Side-chain swaps in a nanobody against a DUF1858 protein

The target is a DUF1858 domain-containing protein from Clostridia.

Target sequence: MMTSVTKDTLIGEVLQADQTTAPFFFEMGMHCLGCPASAGESLEEACMVHGVPVQELIDKLNAHMSR

Starting nanobody (numbered sequentially, not by an antibody scheme): EVQLVESGGGLVQPGGSLTLSCAASGFTDDPYIDAWYRQAPGKKRELVAGIDLDDDAFYDDSVKGRFTISRDNAKNSVYLQMNSLRAEDTAVYYCARFILLSNGGFYAVWGQGTLVTVSS

The two are predicted to dock like this:
């Protein structure tokens, strides 16, 4: 069971591990999530596109998934 | 047409309380996750609280112990009880519903927002 993510983790892997992570991705302004186009993006790739520091997202996801 | 409509915002003194409501209409039977976000002027939108498919709630650390998210399925409504309000809670608050798609993805619907101002 996945309990932590890194910059190379794919969005689809995070969602498959914990669907309640979806709201953190929508903070960045995504319109849909987990579709074929987005599920294969790494966290680093998505954060680069949306101008978000990847470590901020990683920290939030890891904190949320360990709760 | 699917719609989320927020209400309950207003001006309140520090230490005060407000309850925000989000009325949902036009949605299908698909499963969903509901959340509240906020955006202060000049800042990015941030997640405040969410409530999952099983009615389990989760919160941003800055609001834990002060805010409570809840859902009334009979009224198709989501609530945010805000207690011990601080000036830093001043923002436009948005509710969101994330519809689970059959392929495992999510589609988001957003409300128009309700303003909360915490000031002396």
């Amino acid at each position: 069971m996945m309990t932590s993510v890194t910059k190379d983790t794919l969005i689809g892997e995070v969602l498959q591990a914990d669907q309640t992570t979806a709201p953190f991705f929508f903070e960045m302004g995504m319109h849909c999530l987990g579709c074929p186009a987005s599920a294969g993006e790494s966290l680093e790739e998505a954060c680069m596109v949306h101008g978000v520091p990847v470590q901020e997202l990683i920290d939030k996801l890891n904190a949320h998934m360990s709760r | 047409e699917v719609q989320l409509v927020e209400s309950g915002g207003g001006l309140v003194q520090p230490g005060g309380s407000l309850t925000l409501s989000c009325a949902a209409s036009g949605f299908t039977d698909d499963p969903y996750i509901d959340a509240w976000y906020r955006q202060a002027p000049g800042k990015k939108r941030e997640l405040v609280a969410g409530i999952d498919l099983d009615d389990d709630a989760f919160y941003d650390d800055s609001v834990k112990g002060r805010f409570t998210i809840s859902r009334d399925n009979a009224k198709n409504s989501v609530y945010l009880q805000m207690n011990s309000l601080r000036a830093e809670d001043t923002a436009v608050y948005y509710c969101a519903r994330f519809i689970l798609l059959s392929n495992g993805g999510f589609y988001a619907v957003w409300g128009q927002g309700t303003l909360v101002t915490v000031s002396s």

All structures and binding changes here are computational predictions, not experimental observations.

The G105S variant is a drop, predicted to bind worse than the starting design, our first reference. G105 in CDR3 only grazes target L33 and G34, and serine makes no lasting contact. It probably gives up glycine's flexibility and gets nothing back.

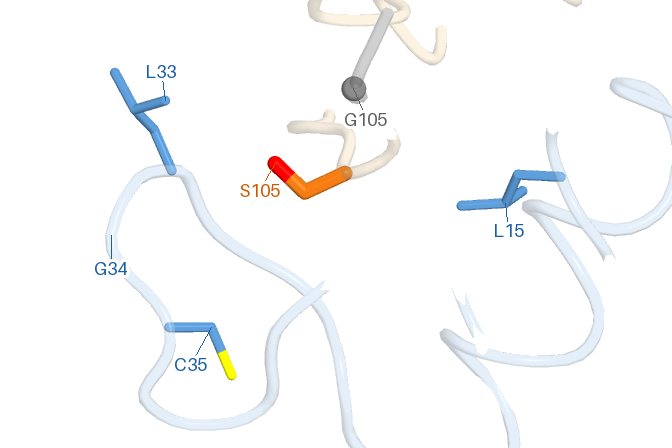
G105S near target L15, L33, G34 and C35, with the old side chain gray, the new one orange and target residues blue. Dashes in these pictures mark polar contacts in a single prediction; the text counts only contacts that most of the models share.

The way I see it, F58L is a large loss for predicted binding. The CDR2 phenylalanine lies against target T20, P23, H64 and R67, while the leucine variant has no reliable docking. Leucine is still hydrophobic, so the ring's size and flat shape likely matter.

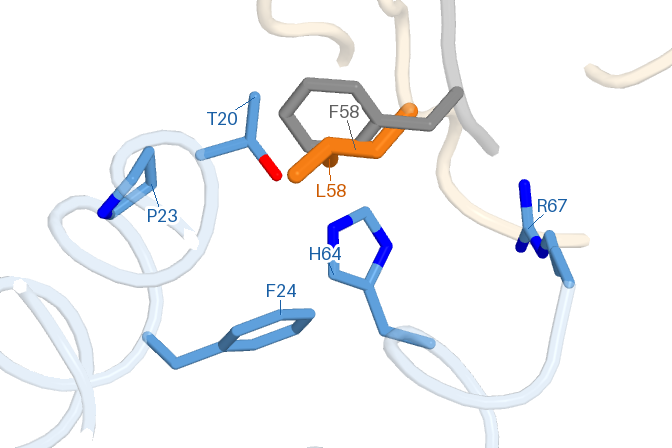
F58L with target T20, P23, F24, H64 and R67.

Compared with the reference, the binder carrying I33Y shows a loss of predicted affinity. I33 in CDR1 rests on target T20. With tyrosine the binding arrangement becomes uncertain, perhaps because the ring is too bulky.

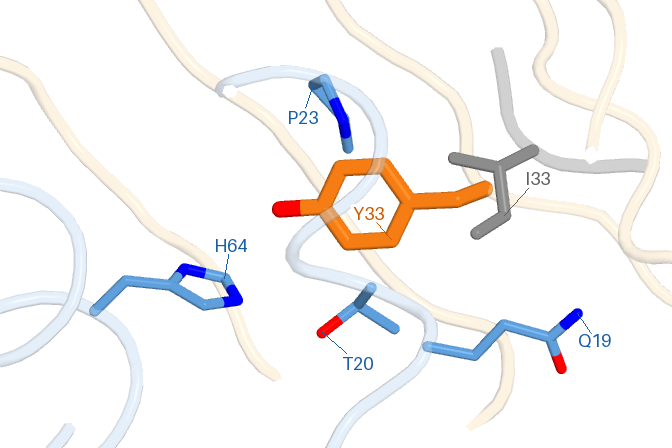
I33Y beside target Q19, T20, P23 and H64.

Model output for F106R: severely impaired binding. F106 in CDR3 nestles among target L15, Q19, A22 and F26, and its backbone hydrogen-bonds to that of target L33. Arginine yields no dependable complex, plausibly because this mostly nonpolar patch cannot compensate for burying a charge.

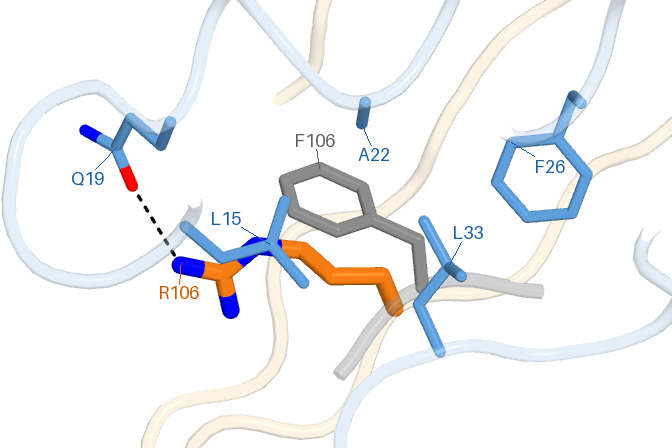
F106R among target L15, Q19, A22, F26 and L33.

With L100I, predicted binding improves, and this variant becomes the reference. Both side chains at this CDR3 position touch target Q19, so the contacts don't explain the gain. Isoleucine branches closer to the backbone and may steady the loop.

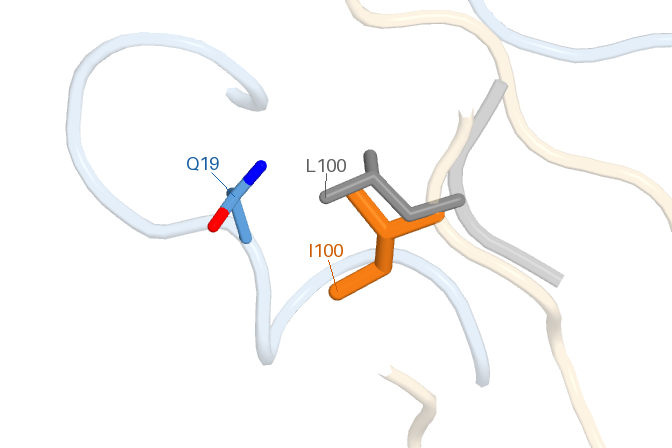
L100I next to target Q19.

The I33F variant is a drop, with far worse computed binding. Phenylalanine keeps target T20 and adds P23, but binder I100 loses its contact with target Q19. My reading is that fitting the ring in disturbs the neighboring packing.

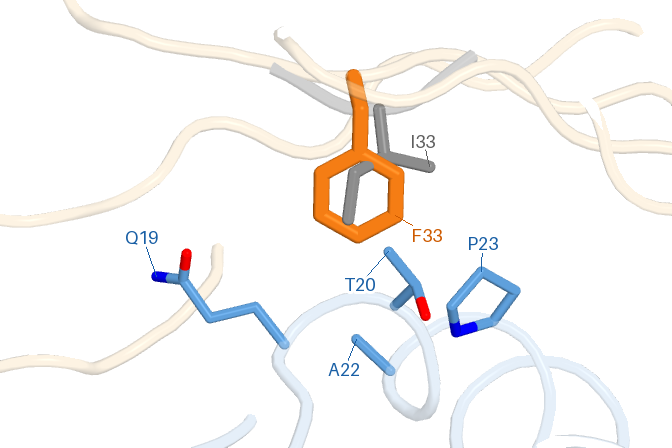
I33F with target Q19, T20, A22 and P23.

I read A108P as a gain for predicted binding, and it joins L100I in the reference. This CDR3 residue sits against target F26 before and after, while a salt bridge appears elsewhere, between binder D56 and target R67. Proline often fits well against aromatic rings and also restricts the backbone, so the benefit could be local or come from a shift in how the binder sits.

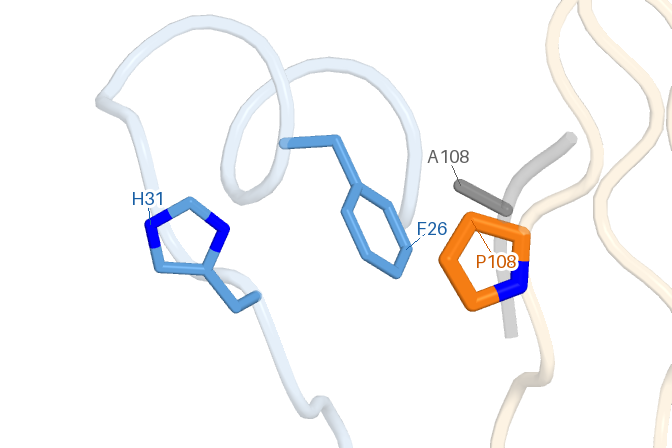
A108P beside target F26 and H31.

Against this updated reference, the binder carrying I33F shows a large loss of modelled affinity. Isoleucine here touches target Q19 and T20, whereas phenylalanine keeps Q19 and trades T20 for P23. The ring seems to fit poorly in this background too.

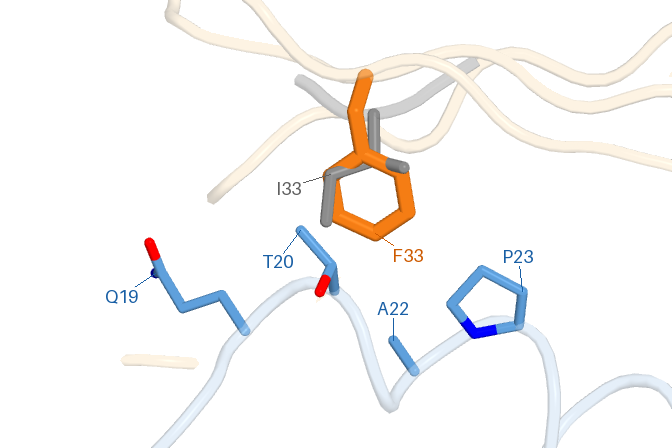
I33F near target Q19, T20, A22 and P23.

Model output for F98L: essentially unaltered binding, so the reference keeps F98. Leucine at this CDR3 site retains target P23 and F26 and adds A22. Elsewhere, binder Y37 gains contact with target F26, binder R45 hydrogen-bonds to that residue's backbone, and binder P108 reaches target H31. However, binder F58 loses target F24 and binder I100 loses target Q19, so the changes may simply cancel.

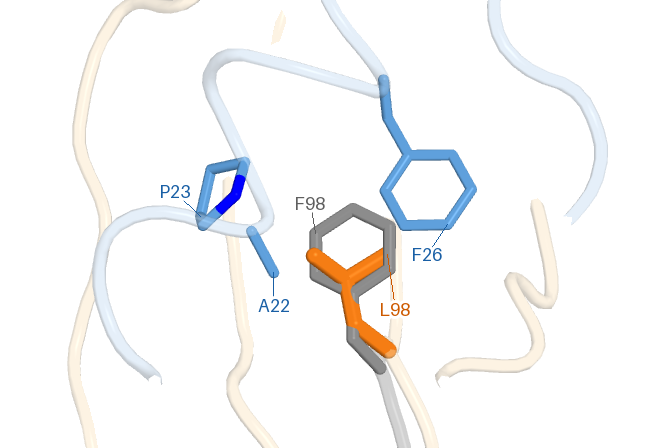
F98L with target A22, P23 and F26.

With I33Y on the current reference, predicted binding weakens sharply. Isoleucine's contacts with target Q19 and T20 give way to a complex that cannot be placed reliably. Since phenylalanine also does badly here, I suspect ring bulk more than the hydroxyl.

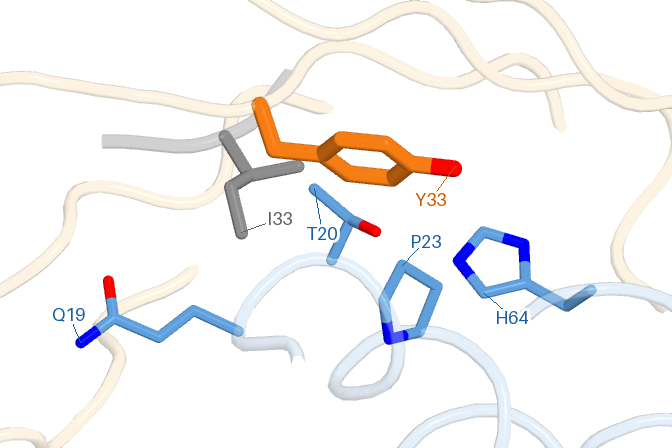
I33Y alongside target Q19, T20, P23 and H64.

The L101P variant is a drop, expected to bind worse. Neither residue at this CDR3 position stays in contact with the target, so the contacts offer no explanation. Proline might distort the loop that presents binder I100 and F106.

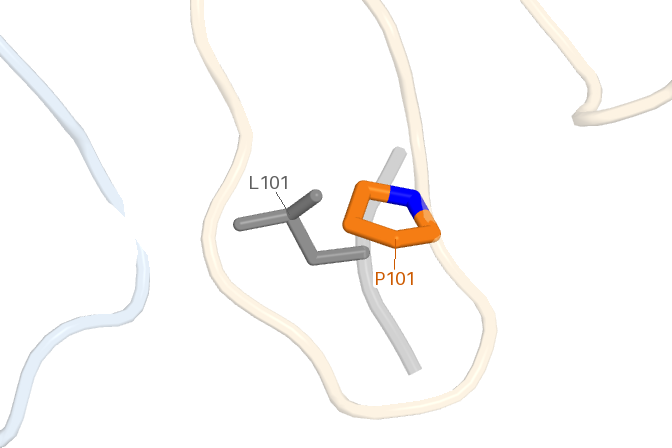
L101P, with no target residue close enough to be drawn.

As I see it, P108E is a major loss for predicted binding. Glutamate still touches target F26, but the surrounding contacts reshuffle. Binder I33, Y37 and F98 gain target P23, F26 and A22, respectively, while binder Y37, F58 and F106 lose target E27, P23 and Q19. A carboxylate is probably a poor partner for that aromatic surface.

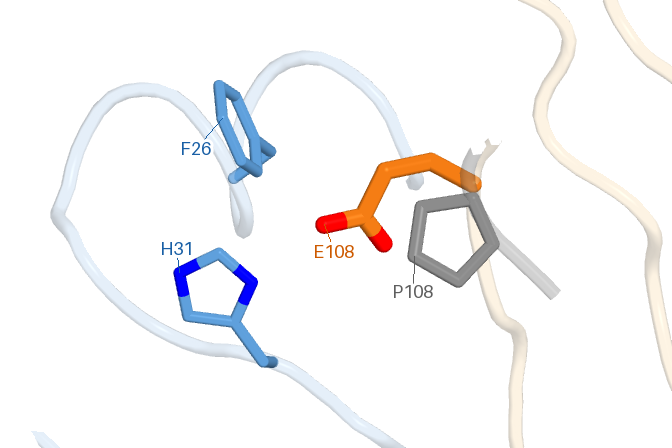
P108E beside target F26 and H31.

Relative to the reference, the binder carrying F58E shows a steep loss of computed affinity. The phenylalanine here covers target T20, P23, F24 and H64, and glutamate leaves no trustworthy binding arrangement. Any attraction to nearby target R67 apparently cannot replace the ring's packing.

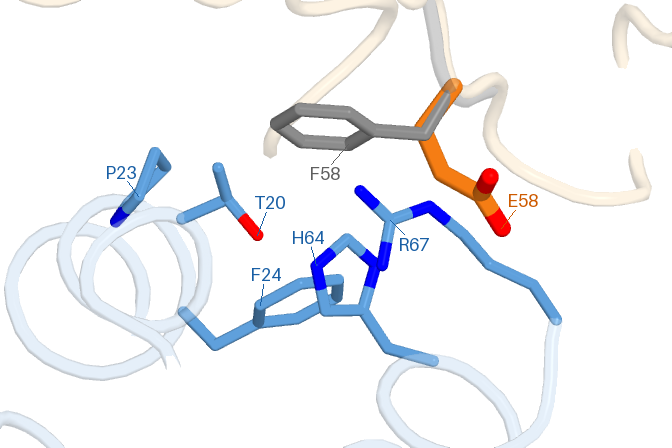
F58E laid onto the earlier design's pose, with target T20, P23, F24, H64 and R67.

Model output for G105I: improved binding, and the swap enters the reference. Where glycine only brushes target L33 and G34, isoleucine settles against target C35. Considering the serine result too, I infer that replacing this glycine pays when the side chain is large and nonpolar enough to make a real contact.

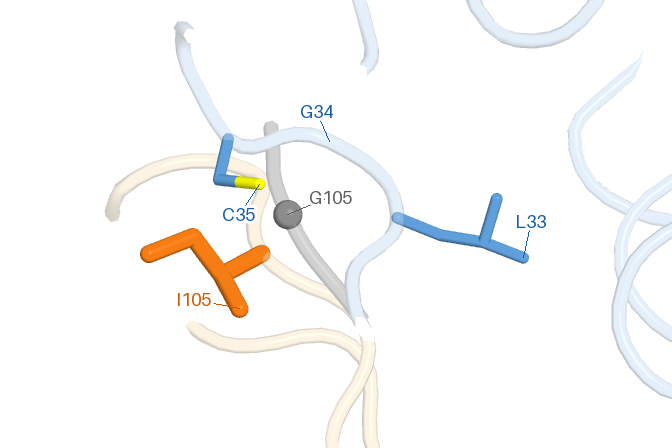
G105I near target L33, G34 and C35.

With F98I, predicted binding improves, and this swap is carried forward too. Isoleucine keeps target P23 and F26 and adds A22. Binder Y37 gains target F26, while binder F58 loses target F24. Leucine reaches the same target residues without a gain, so branching may matter, although the two swaps are made in references that differ at binder position 105.

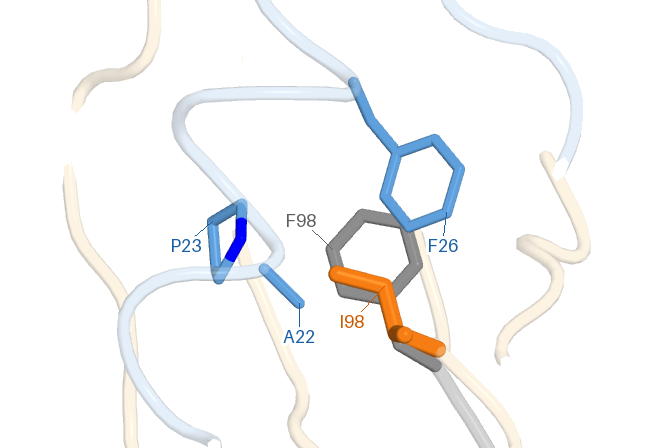
F98I with target A22, P23 and F26.

The F106R variant of this reference is a drop, predicted to bind far worse. Phenylalanine now contacts target L33 as well as L15, Q19, A22 and F26, and keeps its backbone hydrogen bond. Arginine again gives no convincing docking, which suggests that the gains nearby cannot make up for this anchor.

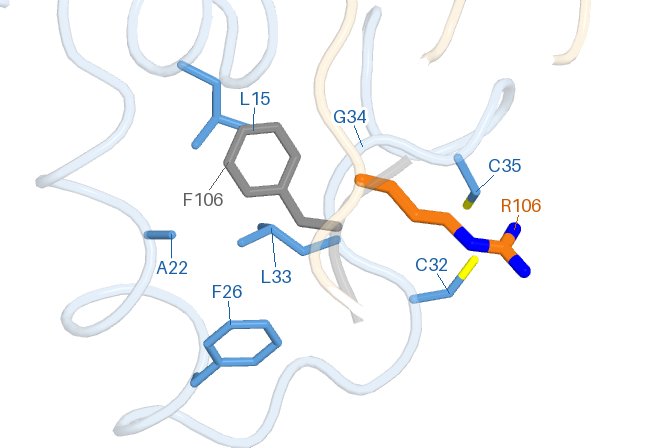
F106R among target L15, A22, F26 and C32 through C35.

I read F58E, in this background, as a large loss for modelled binding. The ring spans target T20, P23, H64 and R67, and with glutamate the binder's placement is again unresolved. Together with the leucine result, that points to a need for a broad aromatic face.

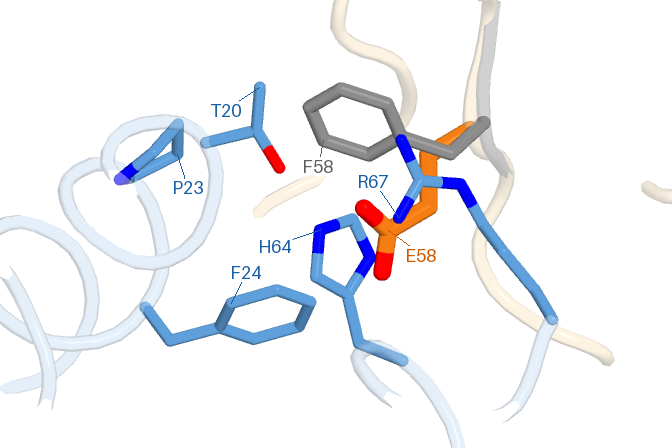
F58E overlaid on the earlier design's pose, near target T20, P23, F24, H64 and R67.

Compared with the reference, the binder carrying P108A shows about the same predicted affinity, so proline stays. Both residues touch target F26, though with alanine, binder I33 loses target T20. This swap undoes an earlier improvement at little apparent cost, so proline's advantage seems to depend on the rest of CDR3.

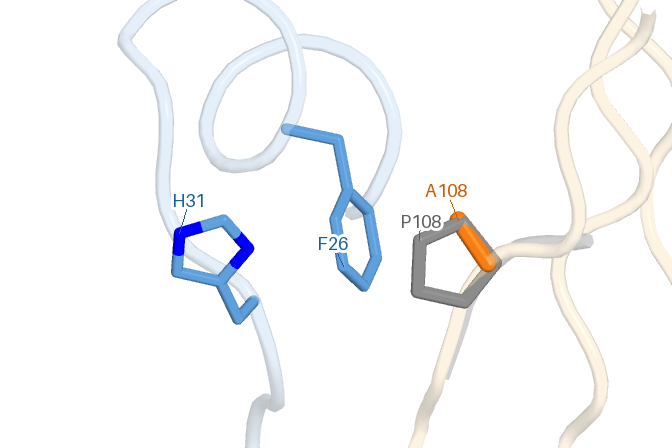
P108A beside target F26 and H31.

The best design overall carries F98I, L100I, G105I and A108P, all in CDR3. It is predicted to bind far better than the starting nanobody, and its interface is modelled with confidence.

Final sequence: EVQLVESGGGLVQPGGSLTLSCAASGFTDDPYIDAWYRQAPGKKRELVAGIDLDDDAFYDDSVKGRFTISRDNAKNSVYLQMNSLRAEDTAVYYCARIIILSNGIFYPVWGQGTLVTVSS

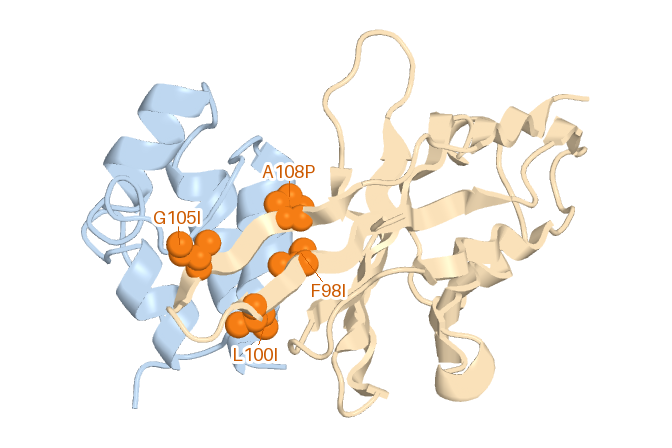
The whole final complex, with the target pale blue, the binder pale orange and side chains that differ from the start as orange spheres.

For this target, the predictions favor close, largely nonpolar packing along its helical stretch from Q19 to E27, anchored by two binder phenylalanines. F58 covers target T20, P23, H64 and R67. F106 sits among target L15, Q19, A22, F26 and L33 and pairs its backbone with that of L33. The framework also takes part, although no swap tests it: binder Y37 and R45 hydrogen-bond to the backbone of target P23 and F26, respectively, and the backbone of binder L47 bonds to target E27.

Around those anchors, the predictions favor isoleucine at binder positions 33 (against target T20), 98 (target A22, P23 and F26), 100 (target Q19) and 105 (target C35). Binder position 108 suits a compact nonpolar residue against target F26, with proline and alanine about equal in the final background. On the binder, the predictions argue against aromatic rings at 33, leucine or glutamate at 58, proline at 101, serine at 105, arginine at 106 and glutamate at 108.